# Shaping an antibody against an archaeal RelE/ParE toxin

A helical glutamate, flanked by a leucine and an aspartate, marks the site on our target, an archaeal RelE/ParE family toxin from a type II toxin-antitoxin system. Nearby strands present largely hydrophobic side chains, bordered by charged and polar ones. Every structure and binding outcome here is computed, and none is measured.

Target sequence: MVIVEFDSIFEKKITRIKDSSLKDKLKKQIKKIVDNPKIGKPMKHERKNTREIYIRPFRLSYAFIELEDVLVFLDFYHKDKQ

Starting antibody Fv: VH: QVQLQQSGADLVRPGASVKLSCTASGFTVSRYAMHWVKQRPEQGLEWIGRILTRKGDIKYAPKFQDKATLTADTSSNTAYLQLSSLTSEDTAVYYCGRGLLFDSWGQGTTLTVSS VL: DIVMTQSQKLMSTSVGDRVSITCKASQIVGNVVAWYQQKPGQSPKPLIYLASRRHTGVPDRFTGSGSGTDFTLTINNVQSDDLADYFCLQQYSLPYTFGAGTKLELK

Structure prediction before any mutation:
Amino acid sequence: MVIVEFDSIFEKKITRIKDSSLKDKLKKQIKKIVDNPKIGKPMKHERKNTREIYIRPFRLSYAFIELEDVLVFLDFYHKDKQ
Amino acid sequence: QVQLQQSGADLVRPGASVKLSCTASGFTVSRYAMHWVKQRPEQGLEWIGRILTRKGDIKYAPKFQDKATLTADTSSNTAYLQLSSLTSEDTAVYYCGRGLLFDSWGQGTTLTVSS
Amino acid sequence: DIVMTQSQKLMSTSVGDRVSITCKASQIVGNVVAWYQQKPGQSPKPLIYLASRRHTGVPDRFTGSGSGTDFTLTINNVQSDDLADYFCLQQYSLPYTFGAGTKLELK
């Protein structure tokens, strides 16, 4: 069972979400990532060892530290503000 | 606001045991791995171990496996570090930290082991 | 155990300078490296995690870089408030291990 941790930037952003449909989509995607941490698109260069998944028009950024079985949710951002 | 409040300085004799505390506010200790770190001036920072209370999962650095015992009490929202068979080598400042990110640290507890 | 080597124990600098503090791992650590600042009598303050991500509240003049075995904390436009000890930490393999630290002081 993976350990889940949250970056403070991520926590602040998700508490500001008022759209209940978006909250539900985010919760479902987090659950899918917890069940299968490698489903997100792996990132390159300076963001190496992080992954992203789309929740259009947003992206959910996370890291999976496989040796510790830890997921760290890093950011939730609009694709135009990458 | 996330805070970690550690127990006060302690002076103990060799051979005794001590239990250091780290009380969390602004989050629940069961939701994060709670880590402990030892600091001595000449030896620097050493990771002791971490406890994830919800899973009953405890990991120790090998050099602390027979020295340290990590526990937590979810009802008091407190993590504990017990050190046994104290020697002068255990004289140090001990910190608790939250999660893999160590995004919050306690203020430290000074332990002095002296005859 | 993975040894994290900070080859410079002491670095002298001036306000406004750019300083690079290095940390070398004894084996590949897959960018699971963090950096901490510590001032006398205080607990460590988190600066960087995952080699290059700044913690909330950390000024932009602090940047982390590197991967594999070679990691760098760069401080641009050094301020007097940046005079402290700096430690790297690898969290790739148990036990987690810290570098011995680099002290940054004014010339």

Binder residues carry HC (heavy chain) or LC (light chain), and residues without a chain label belong to the target. Numbering runs sequentially along each chain. Each design is built on and compared with the reference, the best design so far.

## Design 1

Does swapping R to D at LC position 53 make binding tighter or looser?

Prediction: Looser, so the starting design remains the reference.

In CDR-L2, LC R53 lies against L74. The short aspartate gives up that contact and puts a negative charge near D7, which probably repels it. The binder also repositions, and HC K55 lets go of M1.

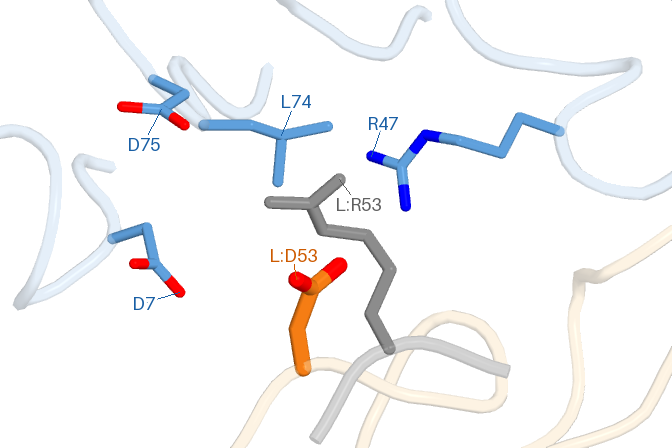
LC R to D at position 53 near D7, R47, L74 and D75, with the old side chain gray, the new one orange and target residues blue. Each close-up shows one of several predicted models, with close polar atoms joined by dashes; the description keeps to bonds found in a majority of the models.

## Design 2

Would ordering Y to N at LC position 92 give a better binder?

Prediction: No, an equivalent one, and the swap is not kept.

LC Y92 in CDR-L3 rests on L67, which the smaller asparagine only grazes. That contact seems to contribute little.

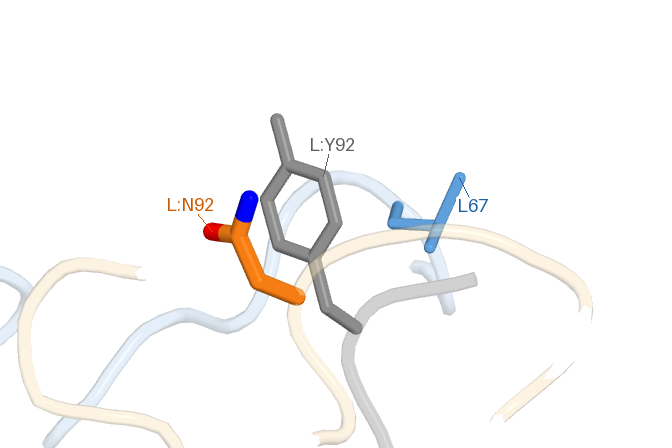
LC Y to N at position 92, with L67.

## Design 3

Does L to Y at HC position 100 reduce affinity?

Prediction: No, affinity seems to increase. This becomes the reference.

The CDR-H3 tyrosine keeps the leucine's backbone hydrogen bond to E5 and its contacts with I65 and V70, and also reaches E68. A broad ring with a polar tip plausibly suits this border between hydrophobic and acidic surface. Elsewhere, LC R53 gains a salt bridge to D7.

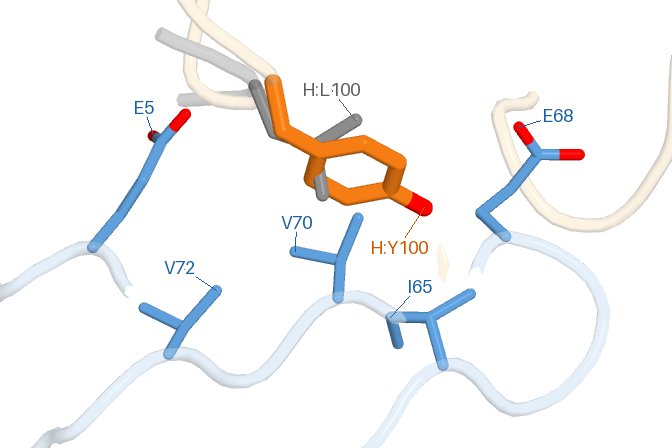
HC L to Y at position 100, with E5, I65, E68, V70 and V72.

## Design 4

Would skipping the pair L to F at LC position 50 and Y to N at LC position 96 mean missing a better binder?

Prediction: No, binding declines, and both swaps are dropped.

LC F50 in CDR-L2 trades the leucine's contact with L74 for T50, A63 and I65. In CDR-L3, LC N96 loses the tyrosine's packing and hydrogen bond with E68. LC Y49 and LC R53 also lose their bonds to D7. Either swap could be responsible.

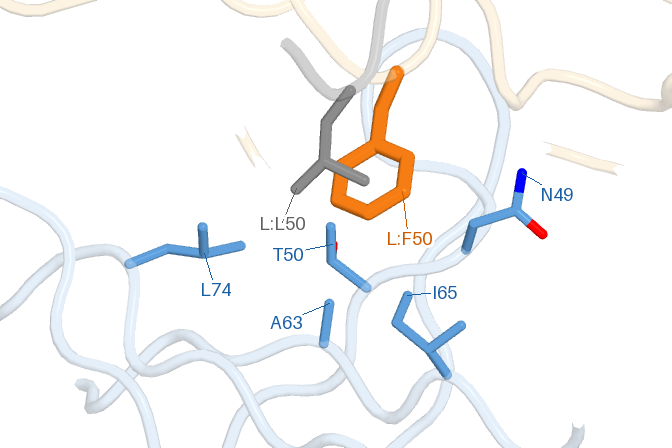
LC L to F at position 50, with N49, T50, A63, I65 and L74.

## Design 5

Do L to I at HC position 52 and Y to W at LC position 92 weaken or strengthen the association?

Prediction: Neither, and the reference stands.

HC I52 in CDR-H2 meets I3 just as the leucine does. LC W92, despite its size, only skims L67, while LC L94 moves from E68 onto L67. With asparagine also tolerated, LC position 92 looks permissive.

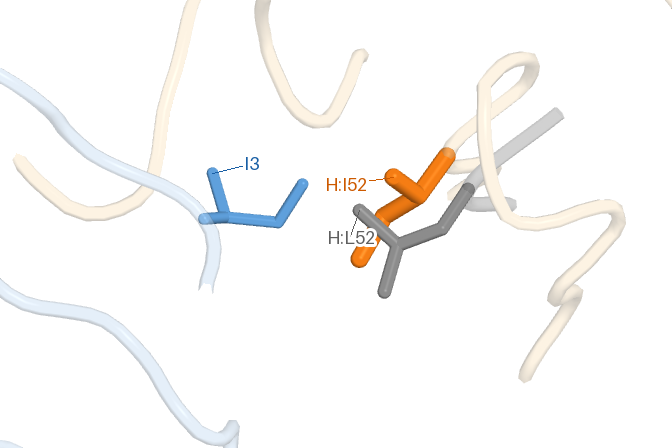
HC L to I at position 52, with I3.

## Design 6

Is R to S at LC position 53 an improvement or a regression in binding?

Prediction: A regression, so the arginine stays.

Here LC R53 forms a salt bridge with D7, leans on L74 and hydrogen-bonds to the L74 backbone. Serine makes no lasting contact, and a new hydrogen bond from HC Y32 to E11 apparently cannot compensate. Since serine is neutral, repulsion alone does not explain this position's sensitivity.

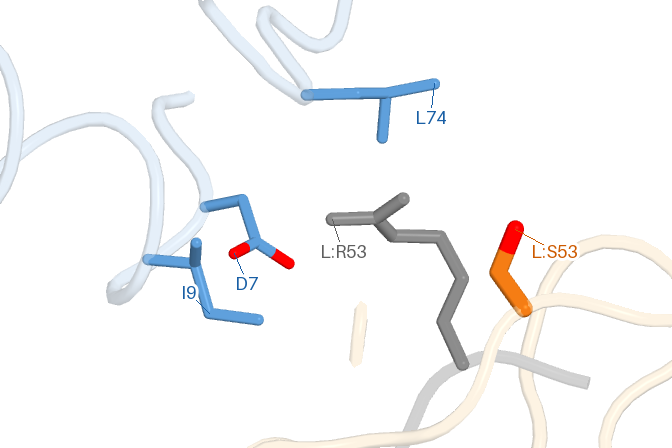
LC R to S at position 53, with D7, I9 and L74.

## Design 7

With N to D at LC position 31 and L to Y at LC position 94, is binding tighter or looser?

Prediction: Tighter. Both swaps enter the reference.

In CDR-L1, LC D31 hydrogen-bonds to N49, whereas the asparagine bonds to the K48 backbone. In CDR-L3, LC L94 simply touches E68, but tyrosine spans L67 and E68 and hydrogen-bonds to the glutamate, a natural use of its ring and hydroxyl. HC K55 also gains a salt bridge to D69. The credit belongs to the pair, as neither swap is tested alone.

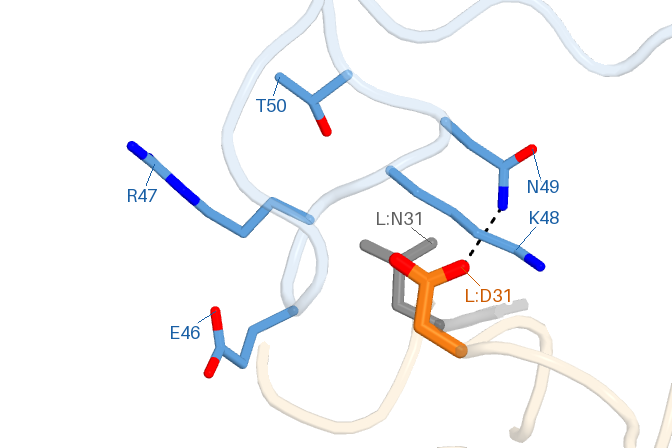
LC N to D at position 31, with E46, R47, K48, N49 and T50.

## Design 8

Would Y to H at HC position 100 make a better binder?

Prediction: No, a worse one, and tyrosine is retained.

Histidine keeps the backbone bond to E5 and the contact with I65, but touches V70 instead of E68. The salt bridges from HC R50 to E68 and from HC K55 to D69 disappear. The smaller ring may support this acidic stretch less well.

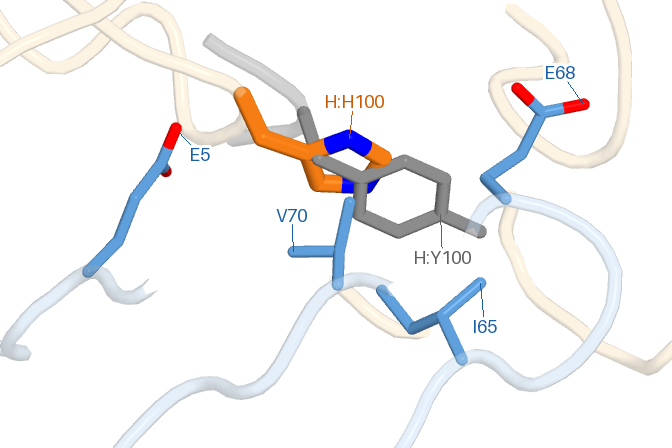
HC Y to H at position 100, with E5, I65, E68 and V70.

## Design 9

Does R to E at LC position 53 reduce affinity?

Prediction: Yes, affinity seems to fall sharply. The reference is unchanged.

In this reference, LC R53 rests on L74 but sits near the similarly charged R47, so charge reversal might look helpful. Yet glutamate finds no stable partner, and HC L101 loses its backbone bond to E5. Covering L74 appears to matter more than escaping R47.

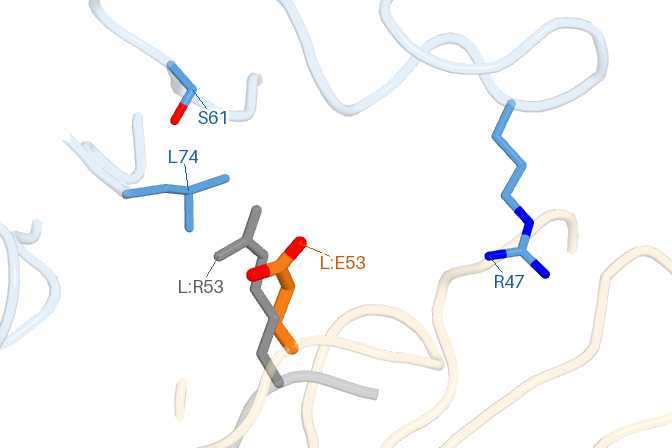
LC R to E at position 53, with R47, S61 and L74.

## Design 10

Would passing over L to W at HC position 101 together with T to N at LC position 56 cost us a better binder?

Prediction: No, binding declines steeply, and neither is kept.

HC W101 in CDR-H3 still meets V72 but lacks the leucine's backbone bond to E5. LC N56 in CDR-L2 loses the threonine's hydrogen bond and packing with S8 and merely brushes K12. The binder settles differently, breaking its salt bridges to E68 and D69. Tryptophan's bulk may be the cause, but the swaps are not separated.

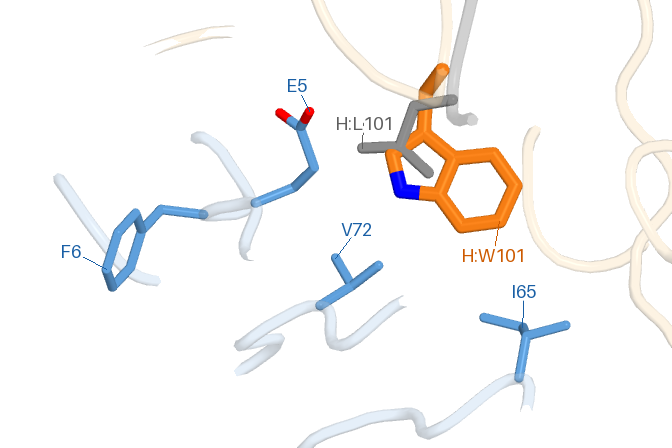
HC L to W at position 101, with E5, F6, I65 and V72.

## Design 11

Does V to L at LC position 32 weaken or strengthen the association?

Prediction: It strengthens it, making this the new reference.

LC V32 in CDR-L1 hardly reaches N49, while leucine, one carbon longer, settles against it. No other contact changes, which suggests that it fills a small gap. Even a polar target residue offers surface for packing.

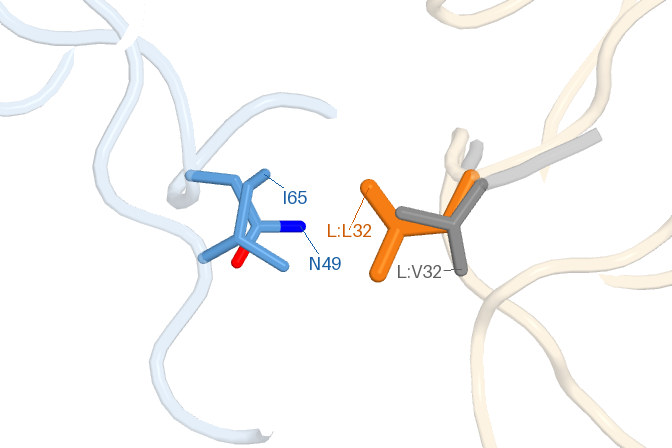
LC V to L at position 32, with N49 and I65.

## Design 12

Are Y to L at HC position 100 and D to V at LC position 31 together an improvement or a regression?

Prediction: A regression in binding, so both are discarded.

HC L100 keeps the tyrosine's contacts with E5, I65 and E68. LC V31 lies against K48 and N49 and now bonds to N49 through backbone. However, LC Y94 loses its hold on E68, and HC L101 its bond to E5. The result agrees with design 3, though the valine may contribute too.

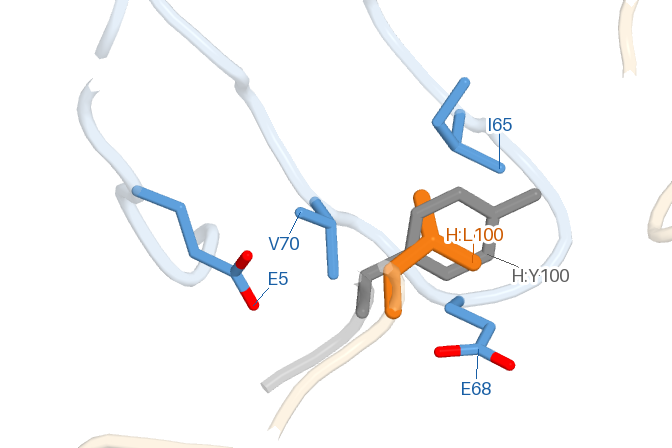
HC Y to L at position 100, with E5, I65, E68 and V70.

## Design 13

Do T to V at LC position 56 and S to V at LC position 93 tighten or loosen binding?

Prediction: Neither; it binds about as well, and the reference stays.

LC V56 has the threonine's shape without its hydroxyl, and replaces the hydrogen bond to S8 with simple contact. LC position 93 in CDR-L3 only grazes L67 with either residue. The bond to S8 looks dispensable, at least in this pairing.

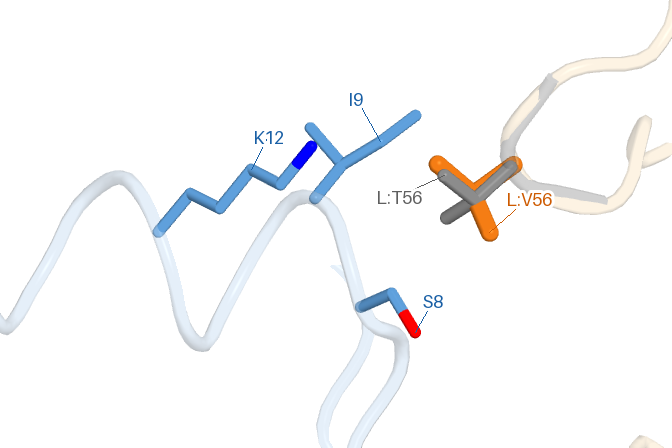
LC T to V at position 56, with S8, I9 and K12.

## Design 14

Would ordering R to N at LC position 53 give a better binder?

Prediction: No, a far worse one. Arginine remains.

LC R53 lies along L74 and hydrogen-bonds to its backbone. Asparagine can also donate hydrogen bonds, but holds no contact here, probably for lack of reach. The contacts do not explain why the drop is so large.

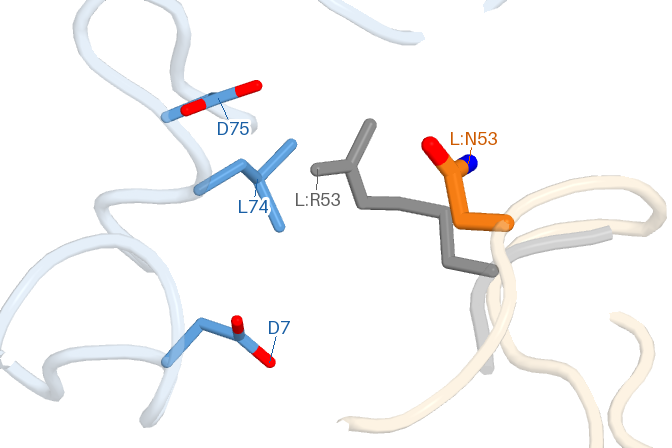
LC R to N at position 53, with D7, L74 and D75.

## Design 15

Does G to L at HC position 99 reduce affinity?

Prediction: Yes, affinity seems to decrease, and glycine stays.

HC G99 in CDR-H3 is at the fringe of E5, and leucine gains no firm contact of its own. Its neighbors rearrange: HC Y32 moves from E5 to I3, HC L52 leaves I3, and E68 exchanges its salt bridge with HC R50 for a hydrogen bond with HC H35. The loop may need glycine's small size or flexibility.

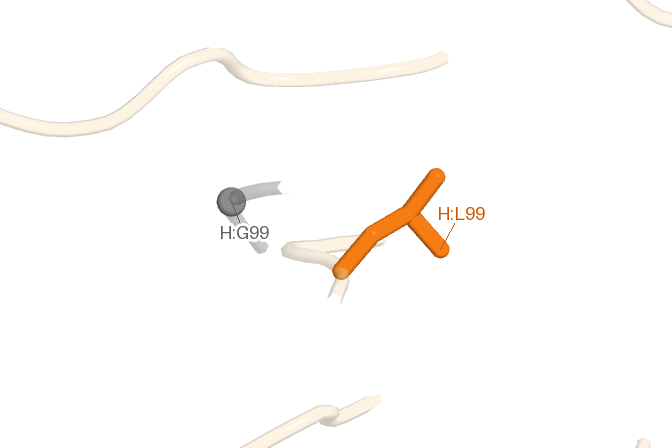
HC G to L at position 99, with the old binder laid onto the new pose and no target residue near enough to draw.

## Design 16

Would leaving out Y to V at HC position 100 mean missing a better binder?

Prediction: No, binding declines, so it is left out.

Valine preserves the contacts with E5, I65 and E68 and adds V70. Yet HC L101 loses its backbone bond to E5, and HC R54 leaves M1. Touching the same residues is apparently not enough, and the larger tyrosine may seat the loop better.

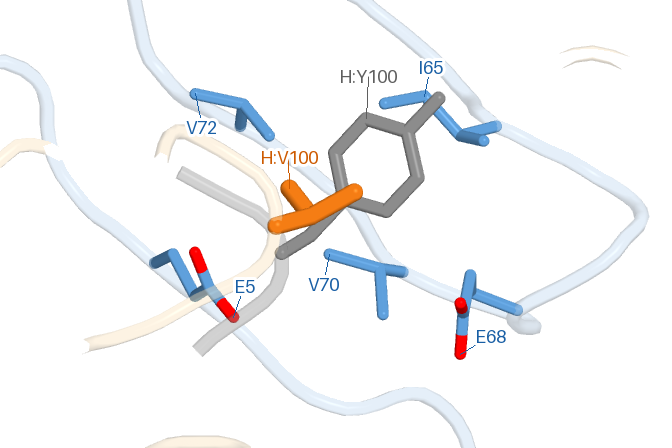
HC Y to V at position 100, with E5, I65, E68, V70 and V72.

## Design 17

Does R to W at HC position 54 weaken or strengthen the association?

Prediction: It weakens it, and the reference holds.

HC R54 in CDR-H2 rests against M1, whereas tryptophan turns to I3. Next door, HC K55 loses both its bond to the M1 backbone and its salt bridge to D69. Those polar links probably outweigh the new hydrophobic contact.

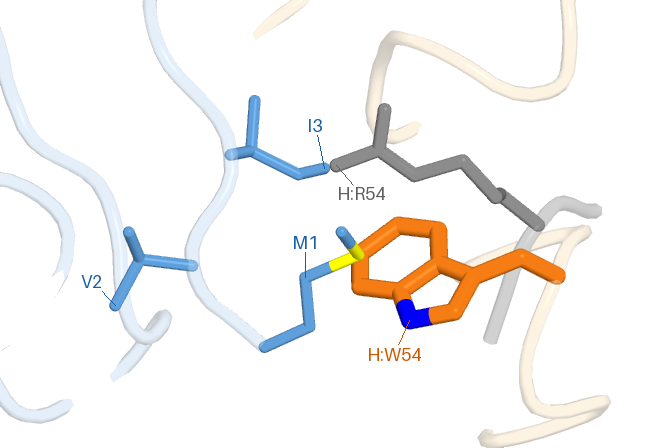
HC R to W at position 54, with M1, V2 and I3.

## Design 18

On the current reference, is R to S at LC position 53 an improvement or a regression?

Prediction: A regression in binding, and the swap is not adopted.

This time serine finds a hydrogen bond to R47, but gives up the arginine's packing and backbone bond at L74. Every replacement tried here loses hold of L74, making that the likeliest shared cause.

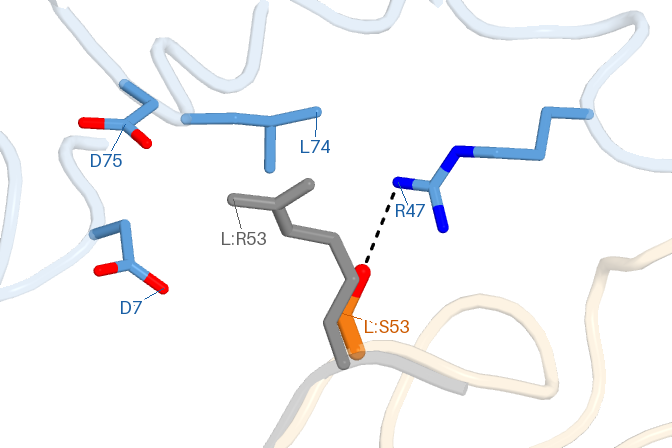
LC R to S at position 53, with D7, R47, L74 and D75.

## The best design

Design 11 is the best overall, carrying HC Y100, LC D31, LC L32 and LC Y94. It is predicted to bind far better than the start, with moderate confidence in the modelled interface.

Final sequence: VH: QVQLQQSGADLVRPGASVKLSCTASGFTVSRYAMHWVKQRPEQGLEWIGRILTRKGDIKYAPKFQDKATLTADTSSNTAYLQLSSLTSEDTAVYYCGRGYLFDSWGQGTTLTVSS VL: DIVMTQSQKLMSTSVGDRVSITCKASQIVGDLVAWYQQKPGQSPKPLIYLASRRHTGVPDRFTGSGSGTDFTLTINNVQSDDLADYFCLQQYSYPYTFGAGTKLELK

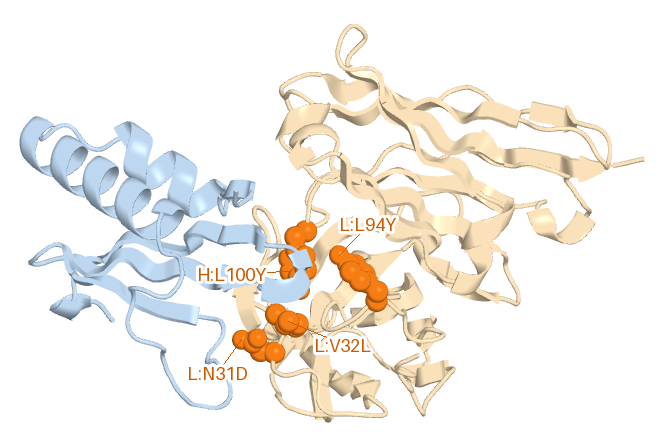
The whole final complex, with the target pale blue, the binder pale orange and side chains that differ from the start as orange spheres.

## What this target wants

The predictions favor arginine at LC position 53, long enough to cover L74 and bond to its backbone. They also favor tyrosine at HC position 100, spanning I65 and E68 while its backbone and that of HC L101 bond to E5.

Around E68 and D69, the preferred model supplies positive charges from HC R50 and HC K55 and hydrogen bonds from LC Y94 and LC Y96. At N49 it uses LC L32 for packing and LC D31 for hydrogen bonding, although LC D31 and LC Y94 are supported only as a pair. LC position 92 looks tolerant, as do the paired swaps to HC I52, LC V56 and LC V93.

The predictions argue against short or acidic residues at LC position 53, smaller ones at HC position 100, leucine at HC position 99 and tryptophan at HC position 54. They also disfavor HC W101 with LC N56, and LC F50 with LC N96. Extra bulk is favored where it appears to fill a gap while leaving neighboring polar bonds intact.